Antibody Fv variants against a MerR family transcriptional regulator

The binder covered two patches on a MerR family transcriptional regulator. Its heavy chain lay against a helix with a tyrosine amid basic side chains, while its light chain followed a loop onto a helix presenting small alanines. All structures and outcomes described here were computed, and none was measured in an experiment.

Target: MESKKILHNVFQNIEVGIGEVSKVVGVSQRQLRYWEKKGYIKPISDDNSGVRRYNLSTLYLIVFIKEQLDNGFTLAAAFERSKDIKLKSKIVRTFFEHTFSDVEITDAEKGYGEIDLGDFRTEDGEKYHFKGVLDAHGRYVKIDK

Starting binder: VH: QVQLQESGPGLVKPSETLSLTCTVSGFPVNDDNNHWVRQAPGKGLEWLGVIEHKATTHYNTPFTSRLTISVDTSKNQFSLKLSSVTAADTAVYYCARTTESGTLHWGQGTLVTVSS VL: EIVLTQSPDFQSVTPKEKVTITCRASQSIGKFLHWYQQKPDQSPKLLIKHATESASGIPSRFSGSGSGTDFTLTINSLEAEDAATYYCQQNYMRPLTFGQGTKLEIK

Backbone model:
Amino acid sequence: MESKKILHNVFQNIEVGIGEVSKVVGVSQRQLRYWEKKGYIKPISDDNSGVRRYNLSTLYLIVFIKEQLDNGFTLAAAFERSKDIKLKSKIVRTFFEHTFSDVEITDAEKGYGEIDLGDFRTEDGEKYHFKGVLDAHGRYVKIDK
Amino acid sequence: QVQLQESGPGLVKPSETLSLTCTVSGFPVNDDNNHWVRQAPGKGLEWLGVIEHKATTHYNTPFTSRLTISVDTSKNQFSLKLSSVTAADTAVYYCARTTESGTLHWGQGTLVTVSS
Amino acid sequence: EIVLTQSPDFQSVTPKEKVTITCRASQSIGKFLHWYQQKPDQSPKLLIKHATESASGIPSRFSGSGSGTDFTLTINSLEAEDAATYYCQQNYMRPLTFGQGTKLEIK
Repeated sequence: MESKKILHNVFQNIEVGIGEVSKVVGVSQRQLRYWEKKGYIKPISDDNSGVRRYNLSTLYLIVFIKEQLDNGFTLAAAFERSKDIKLKSKIVRTFFEHTFSDVEITDAEKGYGEIDLGDFRTEDGEKYHFKGVLDAHGRYVKIDK
Repeated sequence: QVQLQESGPGLVKPSETLSLTCTVSGFPVNDDNNHWVRQAPGKGLEWLGVIEHKATTHYNTPFTSRLTISVDTSKNQFSLKLSSVTAADTAVYYCARTTESGTLHWGQGTLVTVSS
Repeated sequence: EIVLTQSPDFQSVTPKEKVTITCRASQSIGKFLHWYQQKPDQSPKLLIKHATESASGIPSRFSGSGSGTDFTLTINSLEAEDAATYYCQQNYMRPLTFGQGTKLEIK
């Protein structure tokens, strides 16, 4: 079953119009065009008379820049801080590659459950199995050999 | 080629509104960020605020209740209004514009004296 | 608000000597630190951008170094025309802030 590969292909090919990005993220279309002019973001379609569209990767960049601006960073600083966002995302995805492979509901009304986080290896090569738990005691991790 | 020139009254009475205009040459005023900075005689530089894209402004905290920055694209100008001035507002006022590198390009400055 | 603290506040210097001015930021600002020179009755003039990059037309005797919180402006062979006040300025976060200034005089 290649459902993770299919989802990856969907996310790589999704295009979102500037109007929808503006609504969802809360950045005006004028601001987005200004960021484009400064070279901070790049639309898929660059026709000034047409509808601008962005891929999902650029949407994440727009969200990150918006968050940095809300935290008081200048636009230039926000963009500089964003330059390694793709690499950081890849590191996280690679480290958690088989995470969330099985989720068990333990209390549907309260929203409690367990998540199979997978196997992890210490520097010494010892392998441990991790489960995330959300229950009446809160959020914690179970560790098994 | 970008040039900035401040203009306005050099003398303002206490409690009145200080009003200055910056005329931008060689570049459309609304294509980048425009700032006001001041310097009291013998003192350091103090950033007052910025207008981005003619609609969005950010003011330094001490000035949020008294400062208005606006833009007039038809005249290629941006302006400062500082209400309820006192002698402490006596300063050289500079307009400035963000460069491509993100640094400031400065006007010549204009002295405004607040006095009876 | 990011505070920039310069040192020294004032220095009287013999021509041809090396001058070092420091700027310390209250938090890390990466390389978003710029140096300006201001002569009496003039607007500030950009010397160094992004901590280390010389602005156009600036004499090679001016150089900048540092990143994060500690920055230095160096004038390697002081000329009489370098008598001025020097400011560091950050544009990492709003509000934009300046150091308090370093005044250089020539003996």

Binder residues carry H: or L: for the heavy or light chain, and target residues have no prefix. Numbering is sequential along each chain and follows no antibody scheme.

At the start, H:Asp31 and H:Asp32 formed salt bridges with Lys37 and Lys38, respectively, and H:His53 rested on Tyr34. CDR-L3 ran along Gly72, Phe73 and Thr74, and L:Phe32 covered Ala76, Ala77 and Glu80. Each candidate was made from, and compared with, the best design so far, called the parent sequence.

1. H:H53M in CDR-H2, combined with L:M93S in CDR-L3, was predicted to destabilize the complex. H:Met53 lay against Arg30 and Tyr34 but lacked the histidine's backbone hydrogen bond to Arg30. The small, polar L:Ser93 kept Phe73 and lost Gly72, and L:Arg94 lost its bond to the Phe73 backbone. New links from H:Asp31 to Arg30 and from L:Tyr92 to Thr74 did not compensate. Thinner coverage of the target loop may have contributed, but neither substitution was tested alone. Both were dropped.

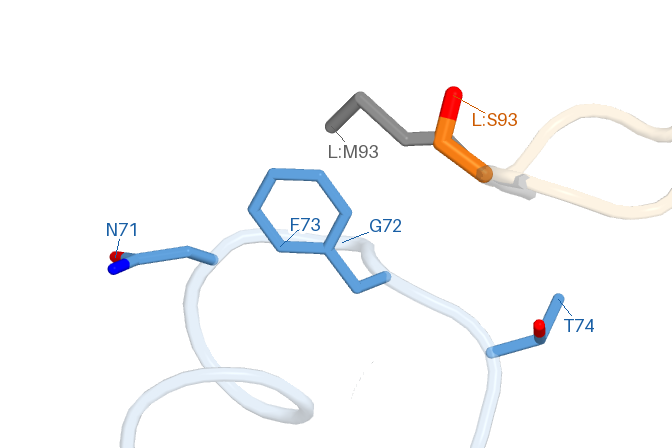
L:M93S beside Gly72, Phe73 and Thr74, with the old side chain gray, the new one orange and target residues blue. Only one of the repeated predictions is pictured each time, with dashes for its possible hydrogen bonds; the description keeps to bonds found in a majority of the models.

2. With L:F32L in CDR-L1, computed binding stayed about level. Leucine covered Ala76, Ala77 and Glu80 as phenylalanine had, suggesting that this helix face could take a nonpolar side chain without a ring. Backbone hydrogen bonds appeared from H:Asp31 to Lys37 and from L:Tyr92 to Thr74, while L:Arg94 lost its bond to Phe73. The starting design remained the parent sequence.

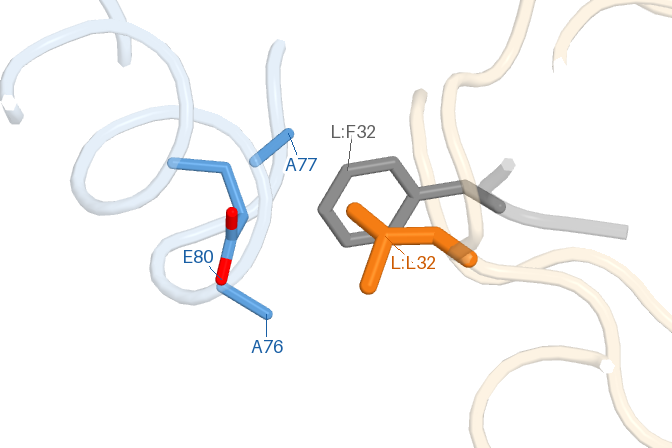
L:F32L with Ala76, Ala77 and Glu80.

3. Together, H:D32E in CDR-H1 and H:H53V were expected to enhance affinity. Glutamate preserved the hydrogen bond to Tyr34 and the salt bridge with Lys38 and, being a methylene longer, also leaned on the tyrosine. Valine kept the histidine's backbone bond to Arg30 and its contact with Tyr34. Nearby, H:Asp31 gained a salt bridge with Arg30 and a backbone bond to Lys37. A closer fit around Tyr34 was a plausible cause, though the credit could not be divided. This candidate became the parent sequence.

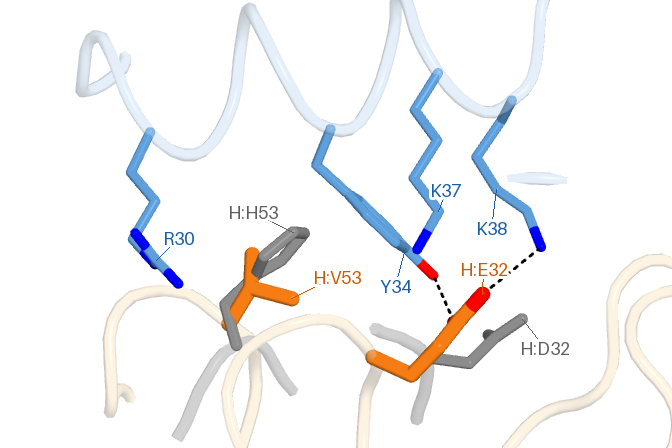
H:D32E and H:H53V with Arg30, Tyr34, Lys37 and Lys38.

4. For H:D31M in CDR-H1 with L:Y92V in CDR-L3, predicted binding was far weaker. In the parent sequence, H:Asp31 engaged Arg30 and Lys37, while L:Tyr92 lay on Phe73 and Ala77 and hydrogen-bonded to Thr74 and Arg81. The candidate could not be placed reliably on the target, so its contacts were unknown. Losing the negative charge, the aromatic ring or both could have been responsible. Neither substitution was kept.

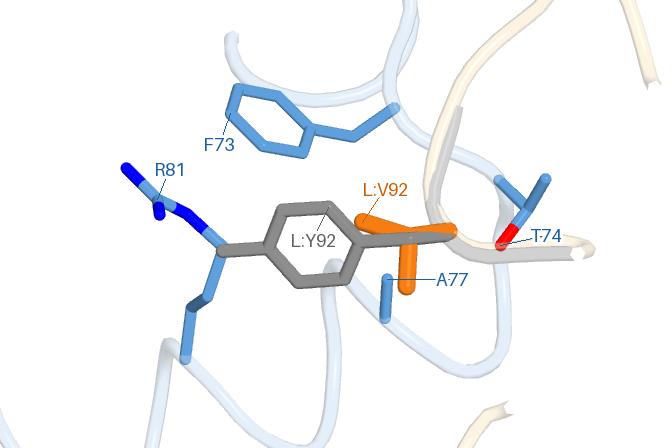
L:Y92V with Phe73, Thr74, Ala77 and Arg81.

5. H:T99I in CDR-H3 left predicted affinity essentially unchanged. Threonine had made a backbone hydrogen bond to Lys38, whereas isoleucine only grazed that residue, and H:Glu100 lost its own backbone bond to it. These CDR-H3 contacts therefore seemed to contribute little. The parent sequence was retained.

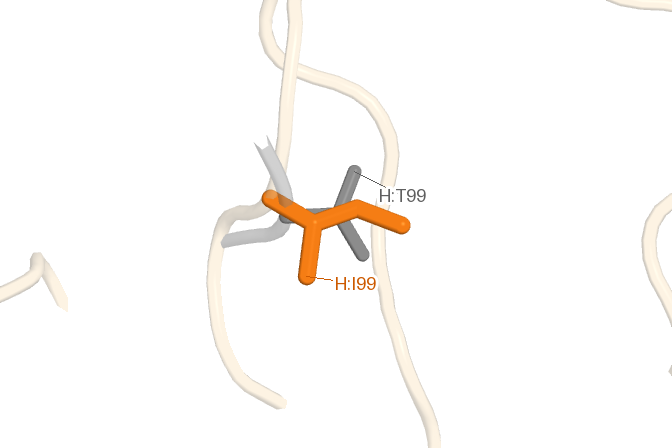
H:T99I, with no target residue near enough to be drawn.

6. After H:E32Q, computed binding went down sharply. Glutamate had paired with Lys38 and had both packed against and hydrogen-bonded to Tyr34. Glutamine, similar in size but neutral, scarcely reached either. The loss spread along CDR-H1, as H:Asn30 gave up its backbone bond to Arg30 and H:Asp31 its links to Arg30 and Lys37. This single substitution suggested that the carboxylate anchored the whole loop to the basic helix. H:Glu32 stayed.

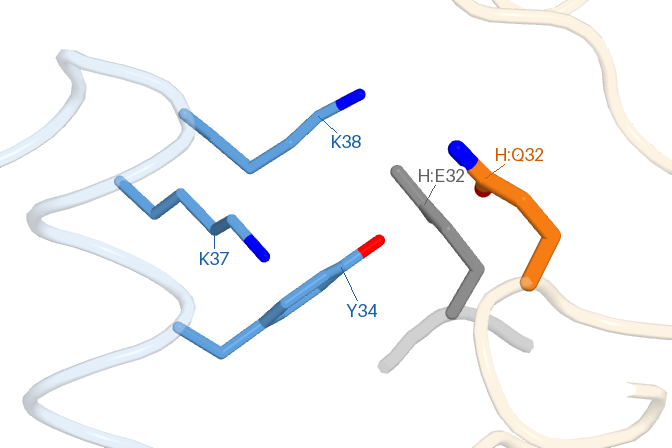
H:E32Q with Tyr34, Lys37 and Lys38.

7. Pairing H:N33G in CDR-H1 with L:Y92H was predicted to diminish binding. Glycine, like asparagine, only brushed Tyr34. L:His92 kept Phe73 and the main-chain pairing with Thr74 but lost Ala77, Arg81 and a further backbone bond to Thr74, while H:Val53 gained contact with Arg30. The smaller, more polar ring may have suited this patch less well, or glycine may have loosened CDR-H1. The effects were not separated, and the candidate was set aside.

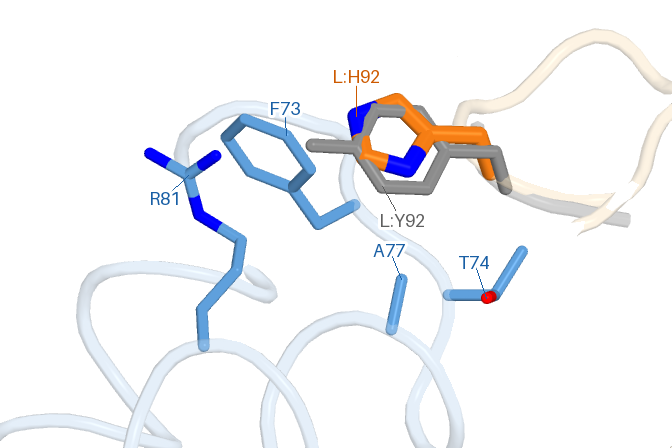
L:Y92H with Phe73, Thr74, Ala77 and Arg81.

8. L:R94K in CDR-L3 made no appreciable difference to predicted binding. In the parent sequence, arginine held Gly72 through a hydrogen bond between main chains, which lysine made too, consistent with a contact that used no side-chain atoms. Elsewhere, H:Lys54 came to rest on Ser28, and H:Glu100 lost its backbone bond to Lys38. Arginine was retained.

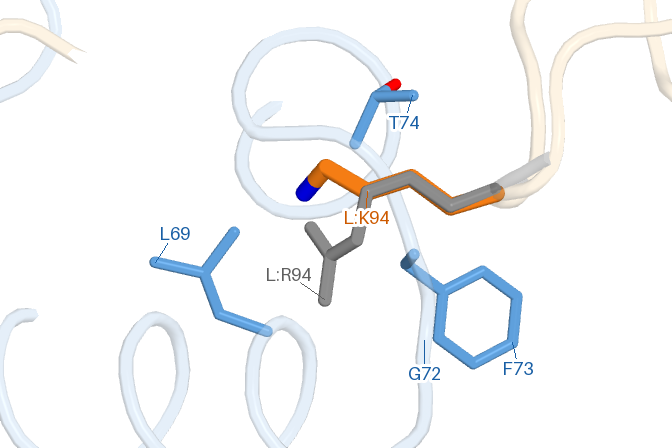
L:R94K with Leu69, Gly72, Phe73 and Thr74.

9. The candidate carrying L:Y92F was expected to bind about as well as the parent sequence. Removing the hydroxyl cost the hydrogen bond to Arg81, and a backbone bond to Thr74 also disappeared. The ring still lay on Phe73 and Ala77, and the main-chain pairing with Thr74 persisted. Ring packing thus appeared to matter more than the hydroxyl. The substitution was not carried forward.

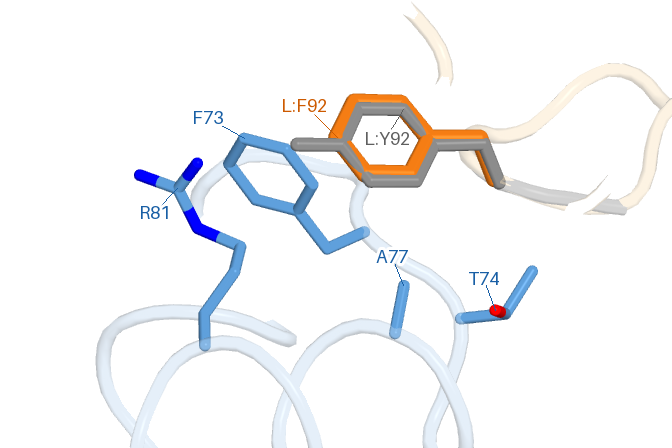
L:Y92F with Phe73, Thr74, Ala77 and Arg81.

10. When L:F32I was combined with L:Y92F, computed binding held roughly steady. Isoleucine took over the contacts with Ala76, Ala77 and Glu80. L:Phe92 kept the tyrosine's packing and its bonds to Thr74, without the bond to Arg81, and L:Met93 slipped off Gly72. Both substituted sites seemed to accept other bulky nonpolar residues. The parent sequence stayed as it was.

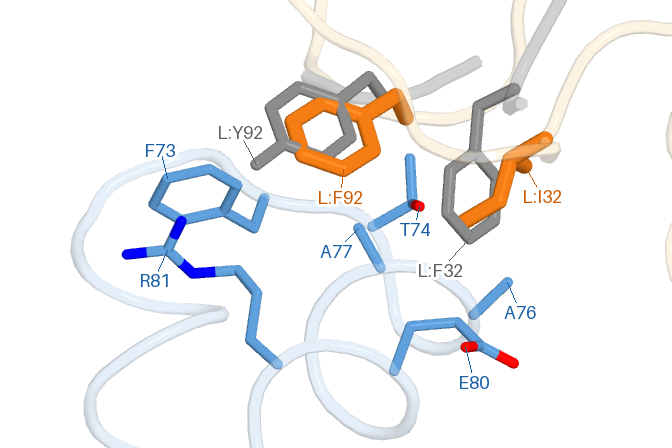
L:F32I and L:Y92F with Phe73, Thr74, Ala76, Ala77, Glu80 and Arg81.

11. L:F32P together with L:Y92L was expected to reduce affinity greatly. The original rings had spanned Phe73, Ala76, Ala77 and Glu80, but no trustworthy arrangement of the new complex emerged for comparison. Proline, which is short and restricts the backbone, may have distorted CDR-L1, and leucine may have been a poor replacement for a flat ring. Neither idea could be checked against contacts, and both substitutions were discarded.

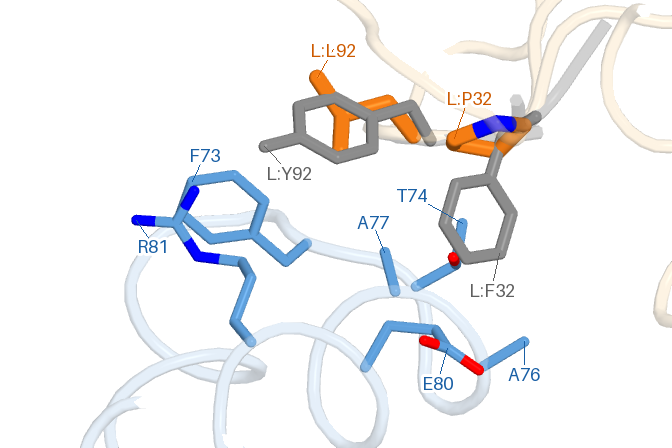
L:F32P and L:Y92L with Phe73, Thr74, Ala76, Ala77, Glu80 and Arg81.

12. With L:F32H alone, predicted binding was weaker. Histidine still touched Ala76 and Ala77 but no longer reached Glu80. Phenylalanine, leucine and isoleucine had each covered that whole stretch, so the site appeared to favor hydrophobic bulk over aromaticity as such. A polar imidazole is also costlier to bury against alanine methyl groups. L:Phe32 was kept.

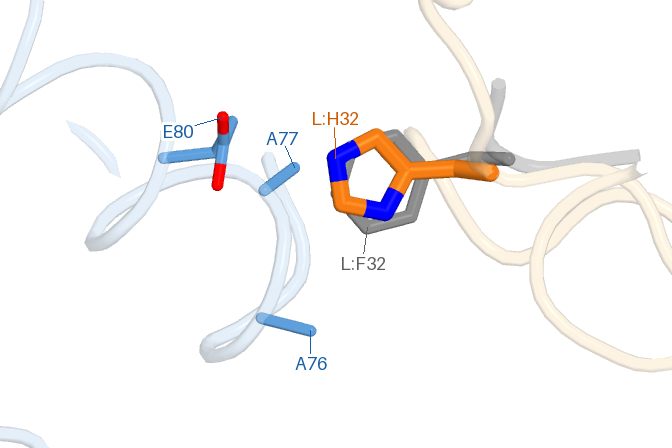
L:F32H with Ala76, Ala77 and Glu80.

13. H:N33P was predicted to stabilize the complex. Where asparagine had made only glancing contact with Tyr34, proline packed against it. Its nonpolar ring probably complemented the tyrosine, and its constrained backbone may also have steadied CDR-H1 next to H:Glu32. The substitution joined H:D32E and H:H53V in the parent sequence.

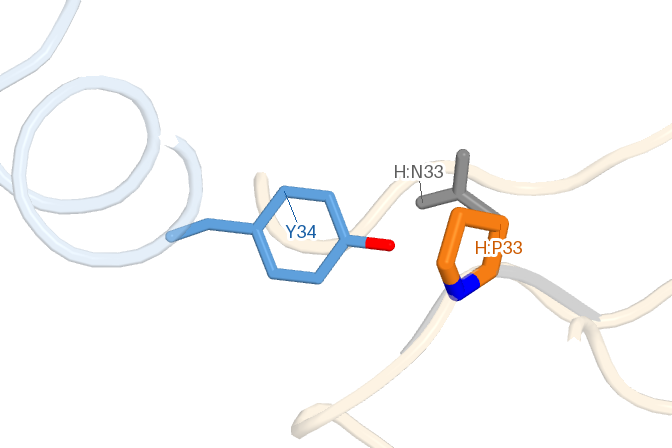
H:N33P with Tyr34.

14. Following H:V53L, expected affinity was much the same. Leucine stayed on Tyr34 but lacked valine's backbone hydrogen bond to Arg30. Also lost were the parent sequence's links from H:Asp31 and H:Glu32 to Lys37 and the hydrogen bond from H:Lys54 to Gln31. The contacts did not explain why so much changed at so little cost, unless those polar links were minor. Valine remained.

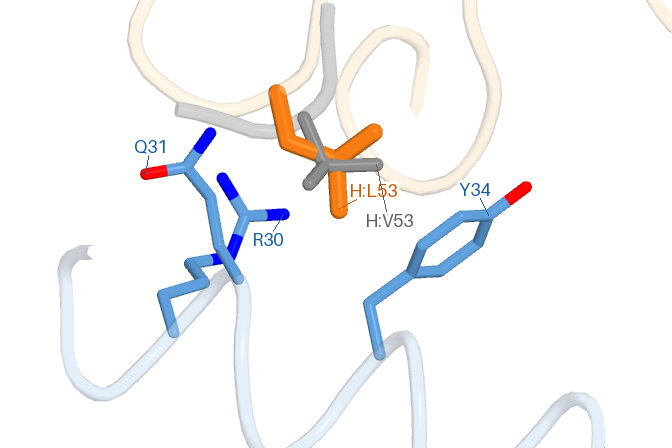
H:V53L with Arg30, Gln31 and Tyr34.

15. With H:K54V in CDR-H2, computed binding went up. Lysine had touched Gln31 and hydrogen-bonded to it, whereas valine nestled against both Arg30 and Gln31. H:Asn30 lost a hydrogen bond to Arg30. The compact nonpolar side chain probably suited the aliphatic stems of these target residues, and removing a positive charge near Arg30 may have eased repulsion. This candidate became the parent sequence.

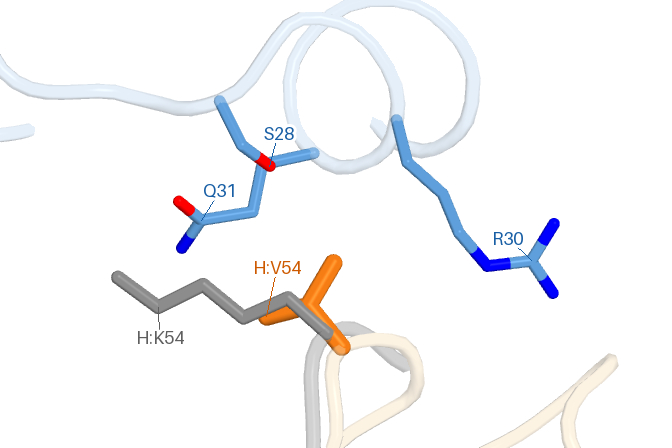
H:K54V with Ser28, Arg30 and Gln31.

16. H:T98E in CDR-H3 was predicted to neither boost nor diminish binding appreciably. Threonine had no persistent contact with the target, and glutamate made none either. An extra acid apparently offered nothing without a basic partner in reach. The parent sequence was left unchanged.

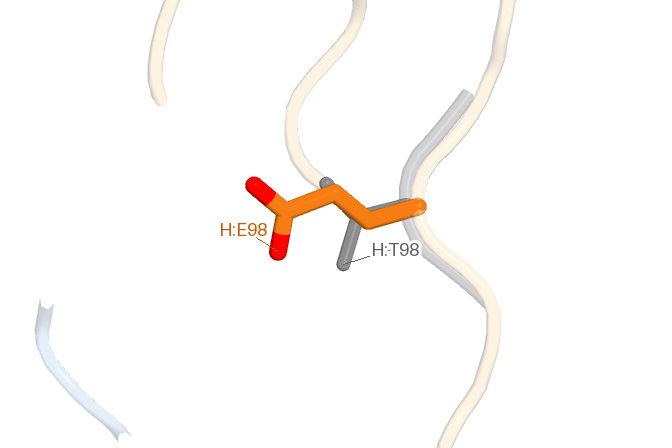
H:T98E, with no target residue near enough to be drawn.

The best design overall was candidate 15, carrying H:D32E, H:N33P, H:H53V and H:K54V with the original light chain. Its predicted binding was far stronger than that of the start, and its interface was modelled with confidence.

Final binder: VH: QVQLQESGPGLVKPSETLSLTCTVSGFPVNDEPNHWVRQAPGKGLEWLGVIEVVATTHYNTPFTSRLTISVDTSKNQFSLKLSSVTAADTAVYYCARTTESGTLHWGQGTLVTVSS VL: EIVLTQSPDFQSVTPKEKVTITCRASQSIGKFLHWYQQKPDQSPKLLIKHATESASGIPSRFSGSGSGTDFTLTINSLEAEDAATYYCQQNYMRPLTFGQGTKLEIK

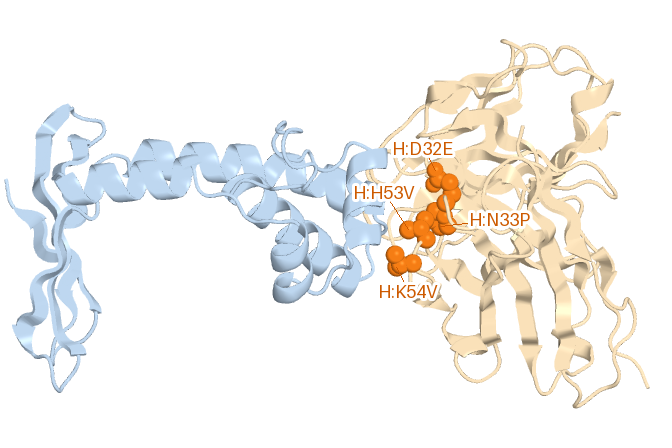
The whole final complex, with the target pale blue, the binder pale orange and side chains that differ from the start as orange spheres.

On the basic helix, the predictions favored an acid at H:32, with glutamate reaching Tyr34, Lys37 and Lys38, and with H:Asp31 beside it facing Arg30. Around those charges they favored compact nonpolar residues: proline at H:33 and valine or leucine at H:53 against Tyr34, and valine at H:54 against Arg30 and Gln31. The substitutions tried in CDR-H3 made little difference.

On the other patch, they favored a bulky hydrophobic residue at L:32 over Ala76, Ala77 and Glu80, and tyrosine or phenylalanine at L:92 over Phe73 and Ala77. The best design also kept L:Met93 against the target loop and the CDR-L3 main chain paired with Gly72 and Thr74.

The clearest things to avoid, by these predictions, were neutralizing H:Glu32 and placing polar histidine at L:32. Methionine at H:31 or H:53, glycine at H:33, proline at L:32, serine at L:93, and valine, leucine or histidine at L:92 were also suspect, though each was tested only as part of a pair.